# A nanobody against a SWIM-type domain protein

The target was a SWIM-type domain-containing protein from Thermoprotei, possibly one domain of it: MPLDYRGVPGAVSRMLVEPPGRALEAALERRVVRLRCKEDEEGVELYVFHGKDRDYLVFPGRFCTCKDFELNVVIRRAKGACYHLVAYEISRARNSLRDVKVTCEVLFNVVLEVLLTQKSPTLQRLLLT

The starting binder was a nanobody of 114 residues: QVQLVESGGGLVQVGGSLRLSCVVSGSISSNDPMGWYRQAPGKRREMVADITFLGYPEYAGSVKGRFTISRDNAKKTSYLQMNNVKPEDTGVYYCRLGGFFAYWGQGTQVTVSS

Numbering runs sequentially along each chain, not by an antibody scheme. All structures and outcomes here are computer predictions of how the chains meet, and none was measured.

The site combined helices, strands and loops. The nanobody's CDR3 reached a hydrophobic patch around the target's L46, F59 and F108. CDR2 lay along the helix carrying the target's Y88, E89 and R92, while CDR1 met the target's G61 and R62. Each design was made from, and compared with, the best so far, called the parent.

## 1. F100R

Replacing F100 in CDR3 with arginine made predicted affinity fall sharply. The phenylalanine had nestled among the target's V44, L46, F59, L107, F108 and V111, whereas the arginine variant could not be placed reliably. Burying a charge among these nonpolar side chains was probably too costly.

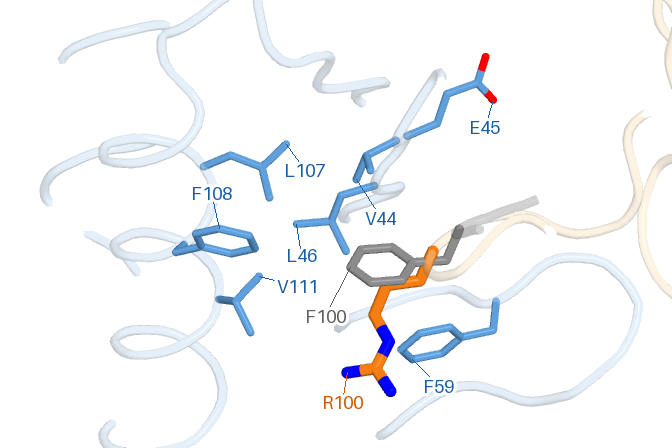
F100R beside target V44, L46, F59 and F108, with the old side chain gray, the new one orange and target residues blue. Here and below, any dashes link polar atoms that lie close in one sampled model; the description keeps to bonds found in a majority of the models.

## 2. Y56E

With Y56E in CDR2, the modelled interface deteriorated badly. The tyrosine had touched the target's A93 and made a backbone hydrogen bond to R92; the variant had no dependable binding mode. Glutamate keeps that backbone, so losing the ring's broad surface, or adding charge against the helix, is the likelier cause.

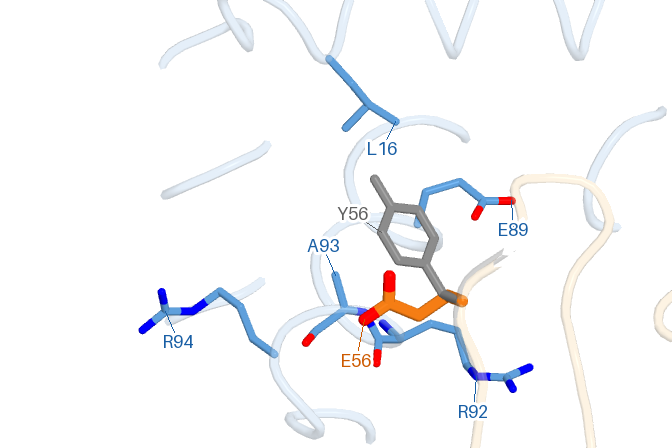
Y56E overlaid on the parent's pose, near target L16, R92 and A93.

## 3. F100E

The CDR3 replacement F100E scored far below the parent. Again the ring was removed from the hydrophobic patch, and no convincing complex emerged. Since both charges fared poorly, the patch seemed to need a nonpolar occupant.

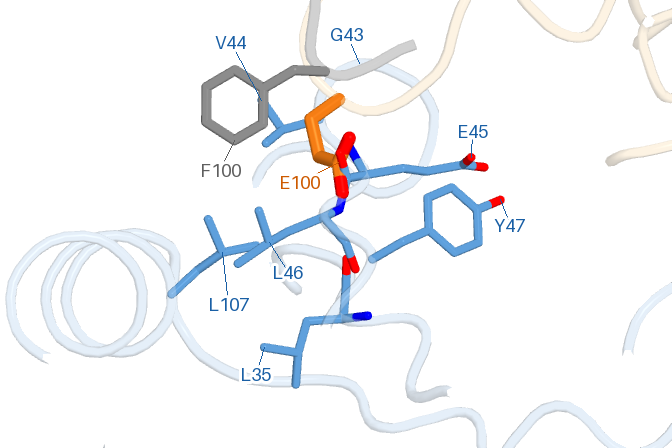
F100E overlaid on the parent's pose, near target V44, E45, L46 and L107.

## 4. T52L and Y56K

Two CDR2 replacements, T52L and Y56K, had a strongly negative predicted effect. T52 had rested against the target's Y88 and R92 and hydrogen-bonded to E89. Leucine cannot make that bond, and lysine at 56 would bring positive charge near the target's R92. The new pose was uncertain, and either change could have been responsible.

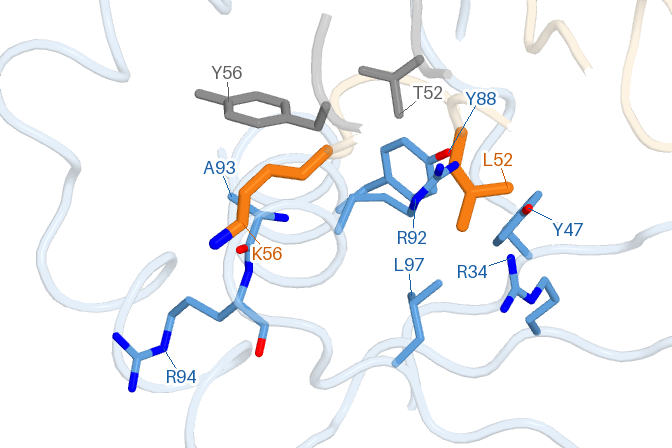
T52L and Y56K overlaid on the parent's pose, near target Y88, R92 and A93.

## 5. D50G and F100L

Predicted affinity fell steeply when D50G in CDR2 was combined with F100L in CDR3. Glycine removed a salt bridge to the target's R92, while leucine offered the hydrophobic patch a smaller, non-aromatic side chain. No trustworthy pose resulted, and the pair could not show whether leucine alone would serve.

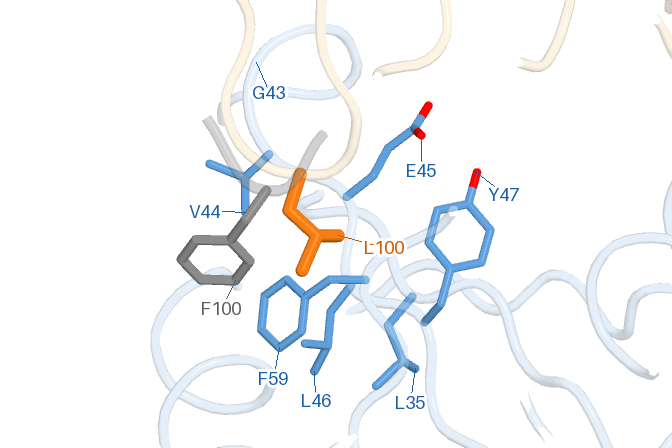
F100L overlaid on the parent's pose, near target V44, L46 and F59.

## 6. F53R

F53R, in CDR2, scored well below the parent. The phenylalanine had leaned against the target's P9, and the arginine variant found no settled orientation. Aromatic rings sit well against proline, though that single contact hardly explains so large a loss.

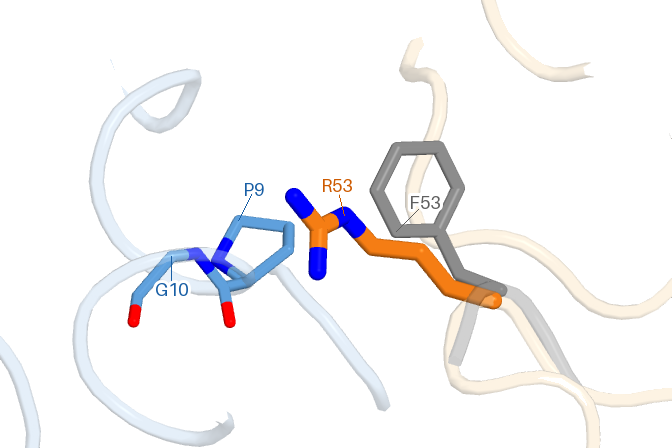
F53R overlaid on the parent's pose, near target P9 and G10.

## 7. D50W and L54E

The modelled interface deteriorated severely with D50W and L54E, both in CDR2. Tryptophan put a bulky ring in place of the salt bridge to the target's R92. L54 had lain among the target's P9, V12, S13 and E89, where glutamate would face nonpolar surface and a like charge. The complex was too uncertain to separate these liabilities.

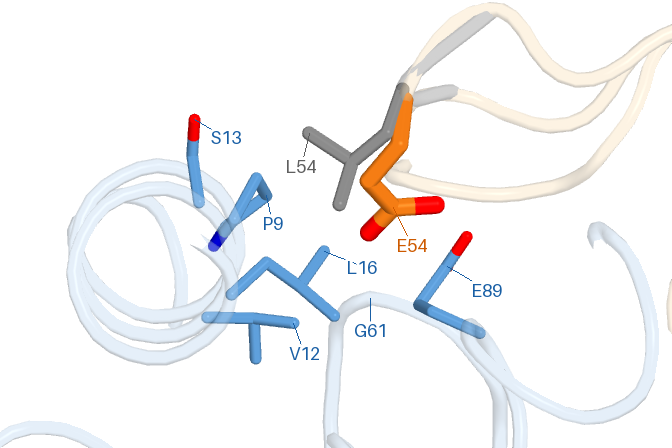
L54E overlaid on the parent's pose, near target P9, V12, S13 and E89.

## 8. L54K

For L54K in CDR2, the predicted effect was heavily negative. Lysine might in principle have paired with the target's E89, but no reliable arrangement replaced the leucine's contacts. This suggested that covering the target's P9 and V12 with a nonpolar group mattered more than complementing the nearby charge.

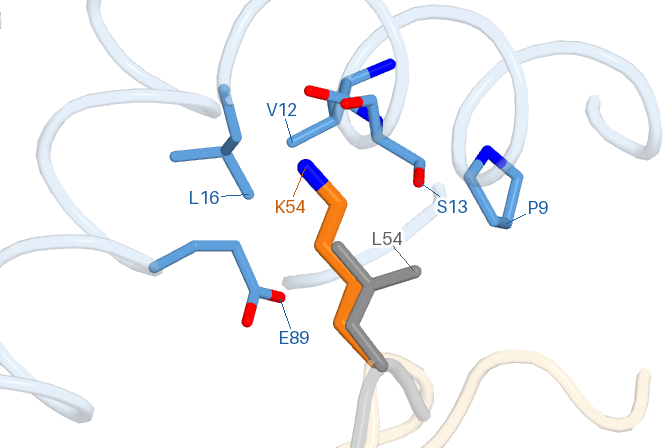
L54K overlaid on the parent's pose, near target P9, V12, L16 and E89.

## 9. D32F and T52A

Pairing D32F in CDR1 with T52A in CDR2 made predicted affinity fall clearly. F32 still touched the target's R62 but could not form the aspartate's salt bridge. A52 kept contact with the target's R92 while losing Y88 and the hydrogen bond to E89. Two polar interactions disappeared together, so their separate costs remained unknown.

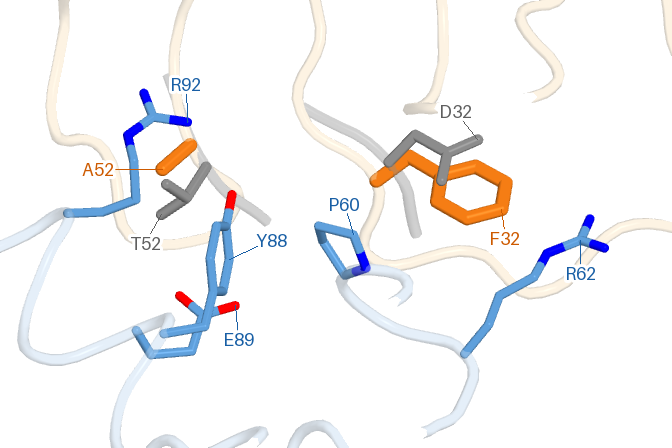
D32F and T52A with target R62, Y88, E89 and R92.

## 10. D50G

On its own, the CDR2 replacement D50G scored far below the parent. With no side chain to meet the target's R92, the nanobody could not be positioned with confidence; added backbone flexibility may also have hurt. This replacement was enough to account for design 5, leaving the effect of F100L unresolved.

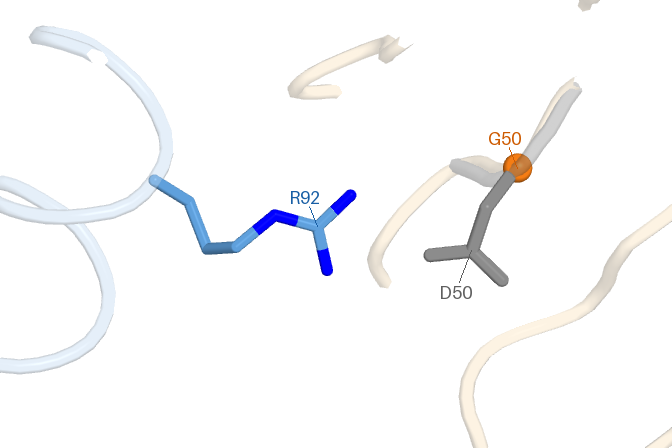
D50G overlaid on the parent's pose, near target R92.

## 11. Y56K and P57K

Adjacent CDR2 lysines, Y56K and P57K, made the modelled interface deteriorate greatly. Y56 had lain against the target's helix at R92 and A93, while P57 only grazed R92. The variant lacked a credible pose. Repulsion from that arginine, loss of the ring and loss of proline's rigidity were all plausible causes.

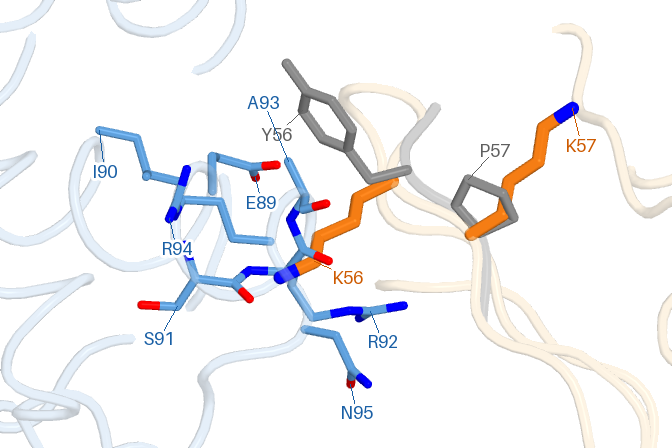
Y56K and P57K overlaid on the parent's pose, near target R92, A93 and R94.

## 12. S29T

With S29T in CDR1, predicted affinity rose clearly. The serine had made a backbone hydrogen bond to the target's R62; the threonine instead rested against the target's R6. Its extra methyl group may have favored a slightly different seating of the loop. The binder's E58 also came near the target's D99, an unfavorable pairing, so the contacts explain the gain only partly. This design became the parent.

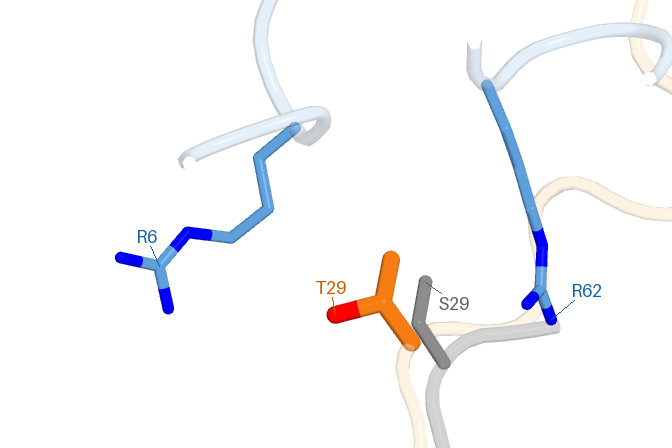
S29T with target R6 and R62.

## 13. D50N and L54F

The modelled interface improved clearly when D50N and L54F were added in CDR2. N50 held the target's R92 through a hydrogen bond in place of the salt bridge, suggesting that a polar partner could suffice without a charge. F54 kept the leucine's contacts with the target's V12 and E89, and exchanged P9 and S13 for P2 and L16.

Elsewhere, the binder's F53 gained the target's P2 and L3, and its F101 gained F59. The binder's N31 lost contact with the target's P9 and its hydrogen bonds to the backbone of Y5 and G61. Broader hydrophobic contact may have outweighed those losses, but neither replacement can take the credit alone. Both joined S29T in the new parent.

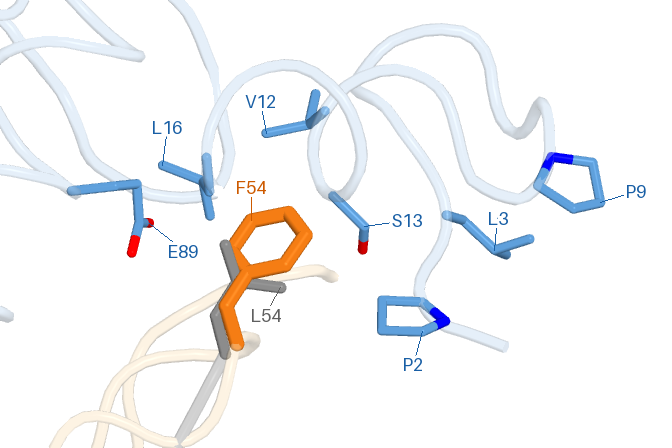
L54F with target P2, P9, V12, L16 and E89.

## 14. R96K and G99R

In CDR3, R96K with G99R had a large negative predicted effect. In this parent, R96 lay against the target's G43 and hydrogen-bonded to its backbone, while G99 skimmed the target's G43, V44 and E45. The variant had no well-defined placement. Lysine may have missed the hydrogen bond, or arginine may have crowded the close approach that glycine allowed.

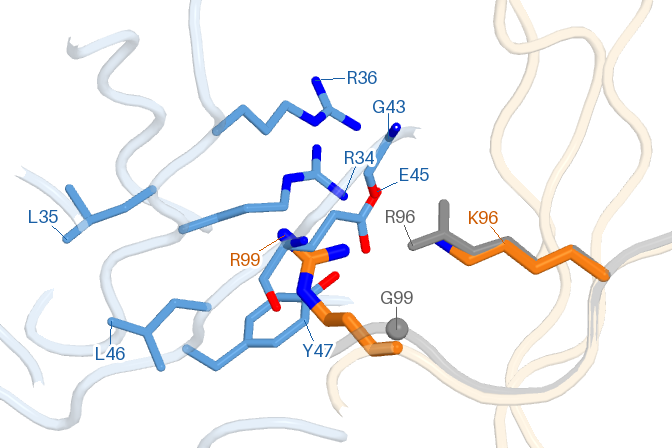
R96K and G99R overlaid on the parent's pose, near target R36, G43 and E45.

## 15. T52K

Predicted affinity fell a long way with T52K in CDR2. The threonine's hydrogen bond to the target's E89 and contacts with Y88 and R92 gave way to an unreliable pose. A long, positive side chain probably fitted poorly beside that arginine. Together with the designs containing leucine or alanine here, this pointed toward a compact, polar residue, although only lysine was tested alone.

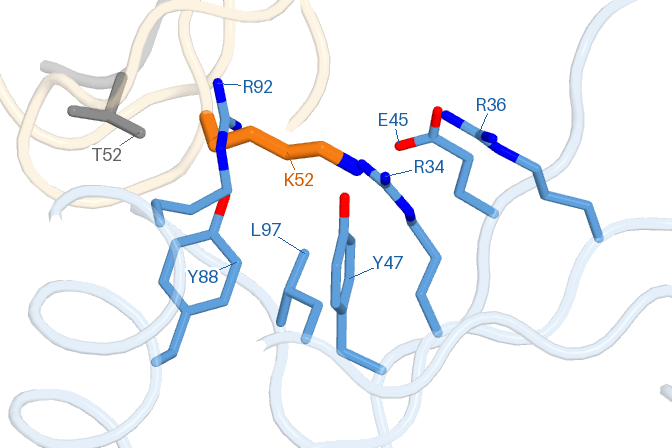
T52K overlaid on the parent's pose, near target R34, Y88 and R92.

## 16. S30G and Y103G

The design combining S30G in CDR1 and Y103G in CDR3 scored far below the parent. S30 had no consistent partner and Y103 merely brushed the target's R62, yet the variant's position became doubtful. Direct contacts do not explain this; the glycines may have loosened the loops.

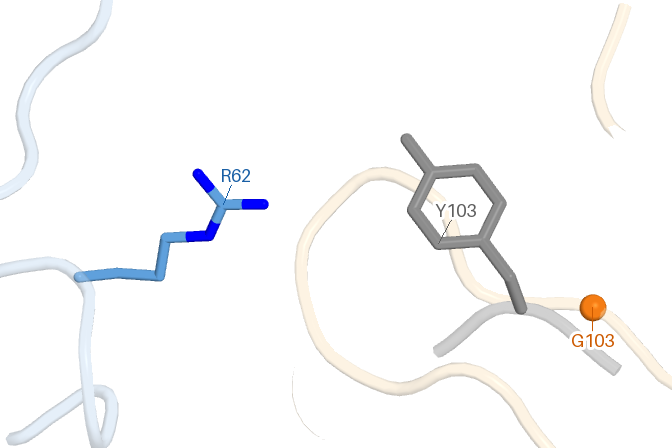
Y103G beside target R62.

## 17. N31L and F101N

With N31L in CDR1 and F101N in CDR3, the modelled interface deteriorated drastically. N31 had hydrogen-bonded to the backbone of the target's D4 and touched G61, while F101 lay against the target's F59. The pair removed a polar side chain from a polar contact and a ring from a hydrophobic one. No secure pose remained to show which mattered more.

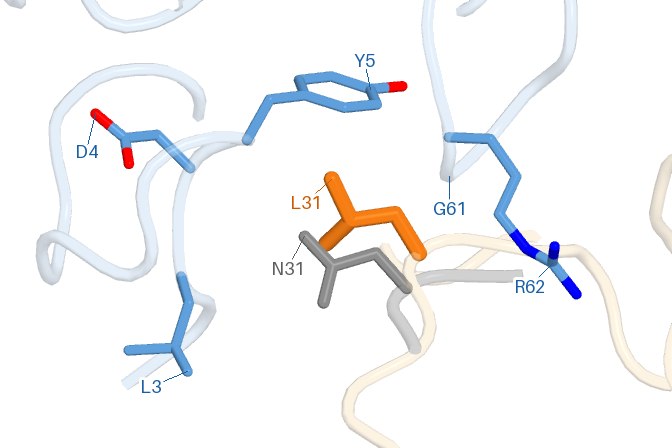
N31L overlaid on the parent's pose, near target D4, Y5 and G61.

## The final design

Design 13 was the best overall, carrying S29T, D50N and L54F: QVQLVESGGGLVQVGGSLRLSCVVSGSITSNDPMGWYRQAPGKRREMVANITFFGYPEYAGSVKGRFTISRDNAKKTSYLQMNNVKPEDTGVYYCRLGGFFAYWGQGTQVTVSS

Its predicted affinity was far above that of the starting nanobody, although confidence in the modelled interface was only moderate.

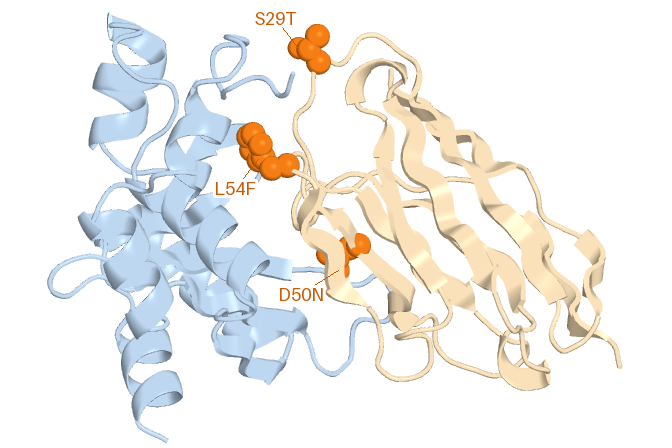
The final complex, with the target pale blue, the binder pale orange and side chains that differ from the start as orange spheres.

## What this target wants from a binder

The predictions favor hydrophobic contact in two places. In CDR3, the binder's F100 filled the patch formed by the target's V44, L46, F59, F108 and V111, with F101 alongside. In CDR2, its F53, F54 and Y56 covered the target's P2, L3, V12, L16 and A93. Aromatic rings suited these positions, and every design that placed a charge at 53, 54, 56 or 100 scored far lower.

Around the target's R92 and E89, the predictions favor short polar side chains: asparagine or aspartate at binder position 50 and threonine at 52. Threonine was also preferred to serine at 29. The best model further included salt bridges from the binder's D32, R44 and E58 to the target's R62, E41 and R34, respectively, and hydrogen bonds from its N31 and R96 to the target's backbone, though none of these was tested in isolation.

The predictions argue against charges on the hydrophobic patches, lysine near the target's R92, glycine at binder position 50 and, more tentatively, new glycines even where the loops make little contact.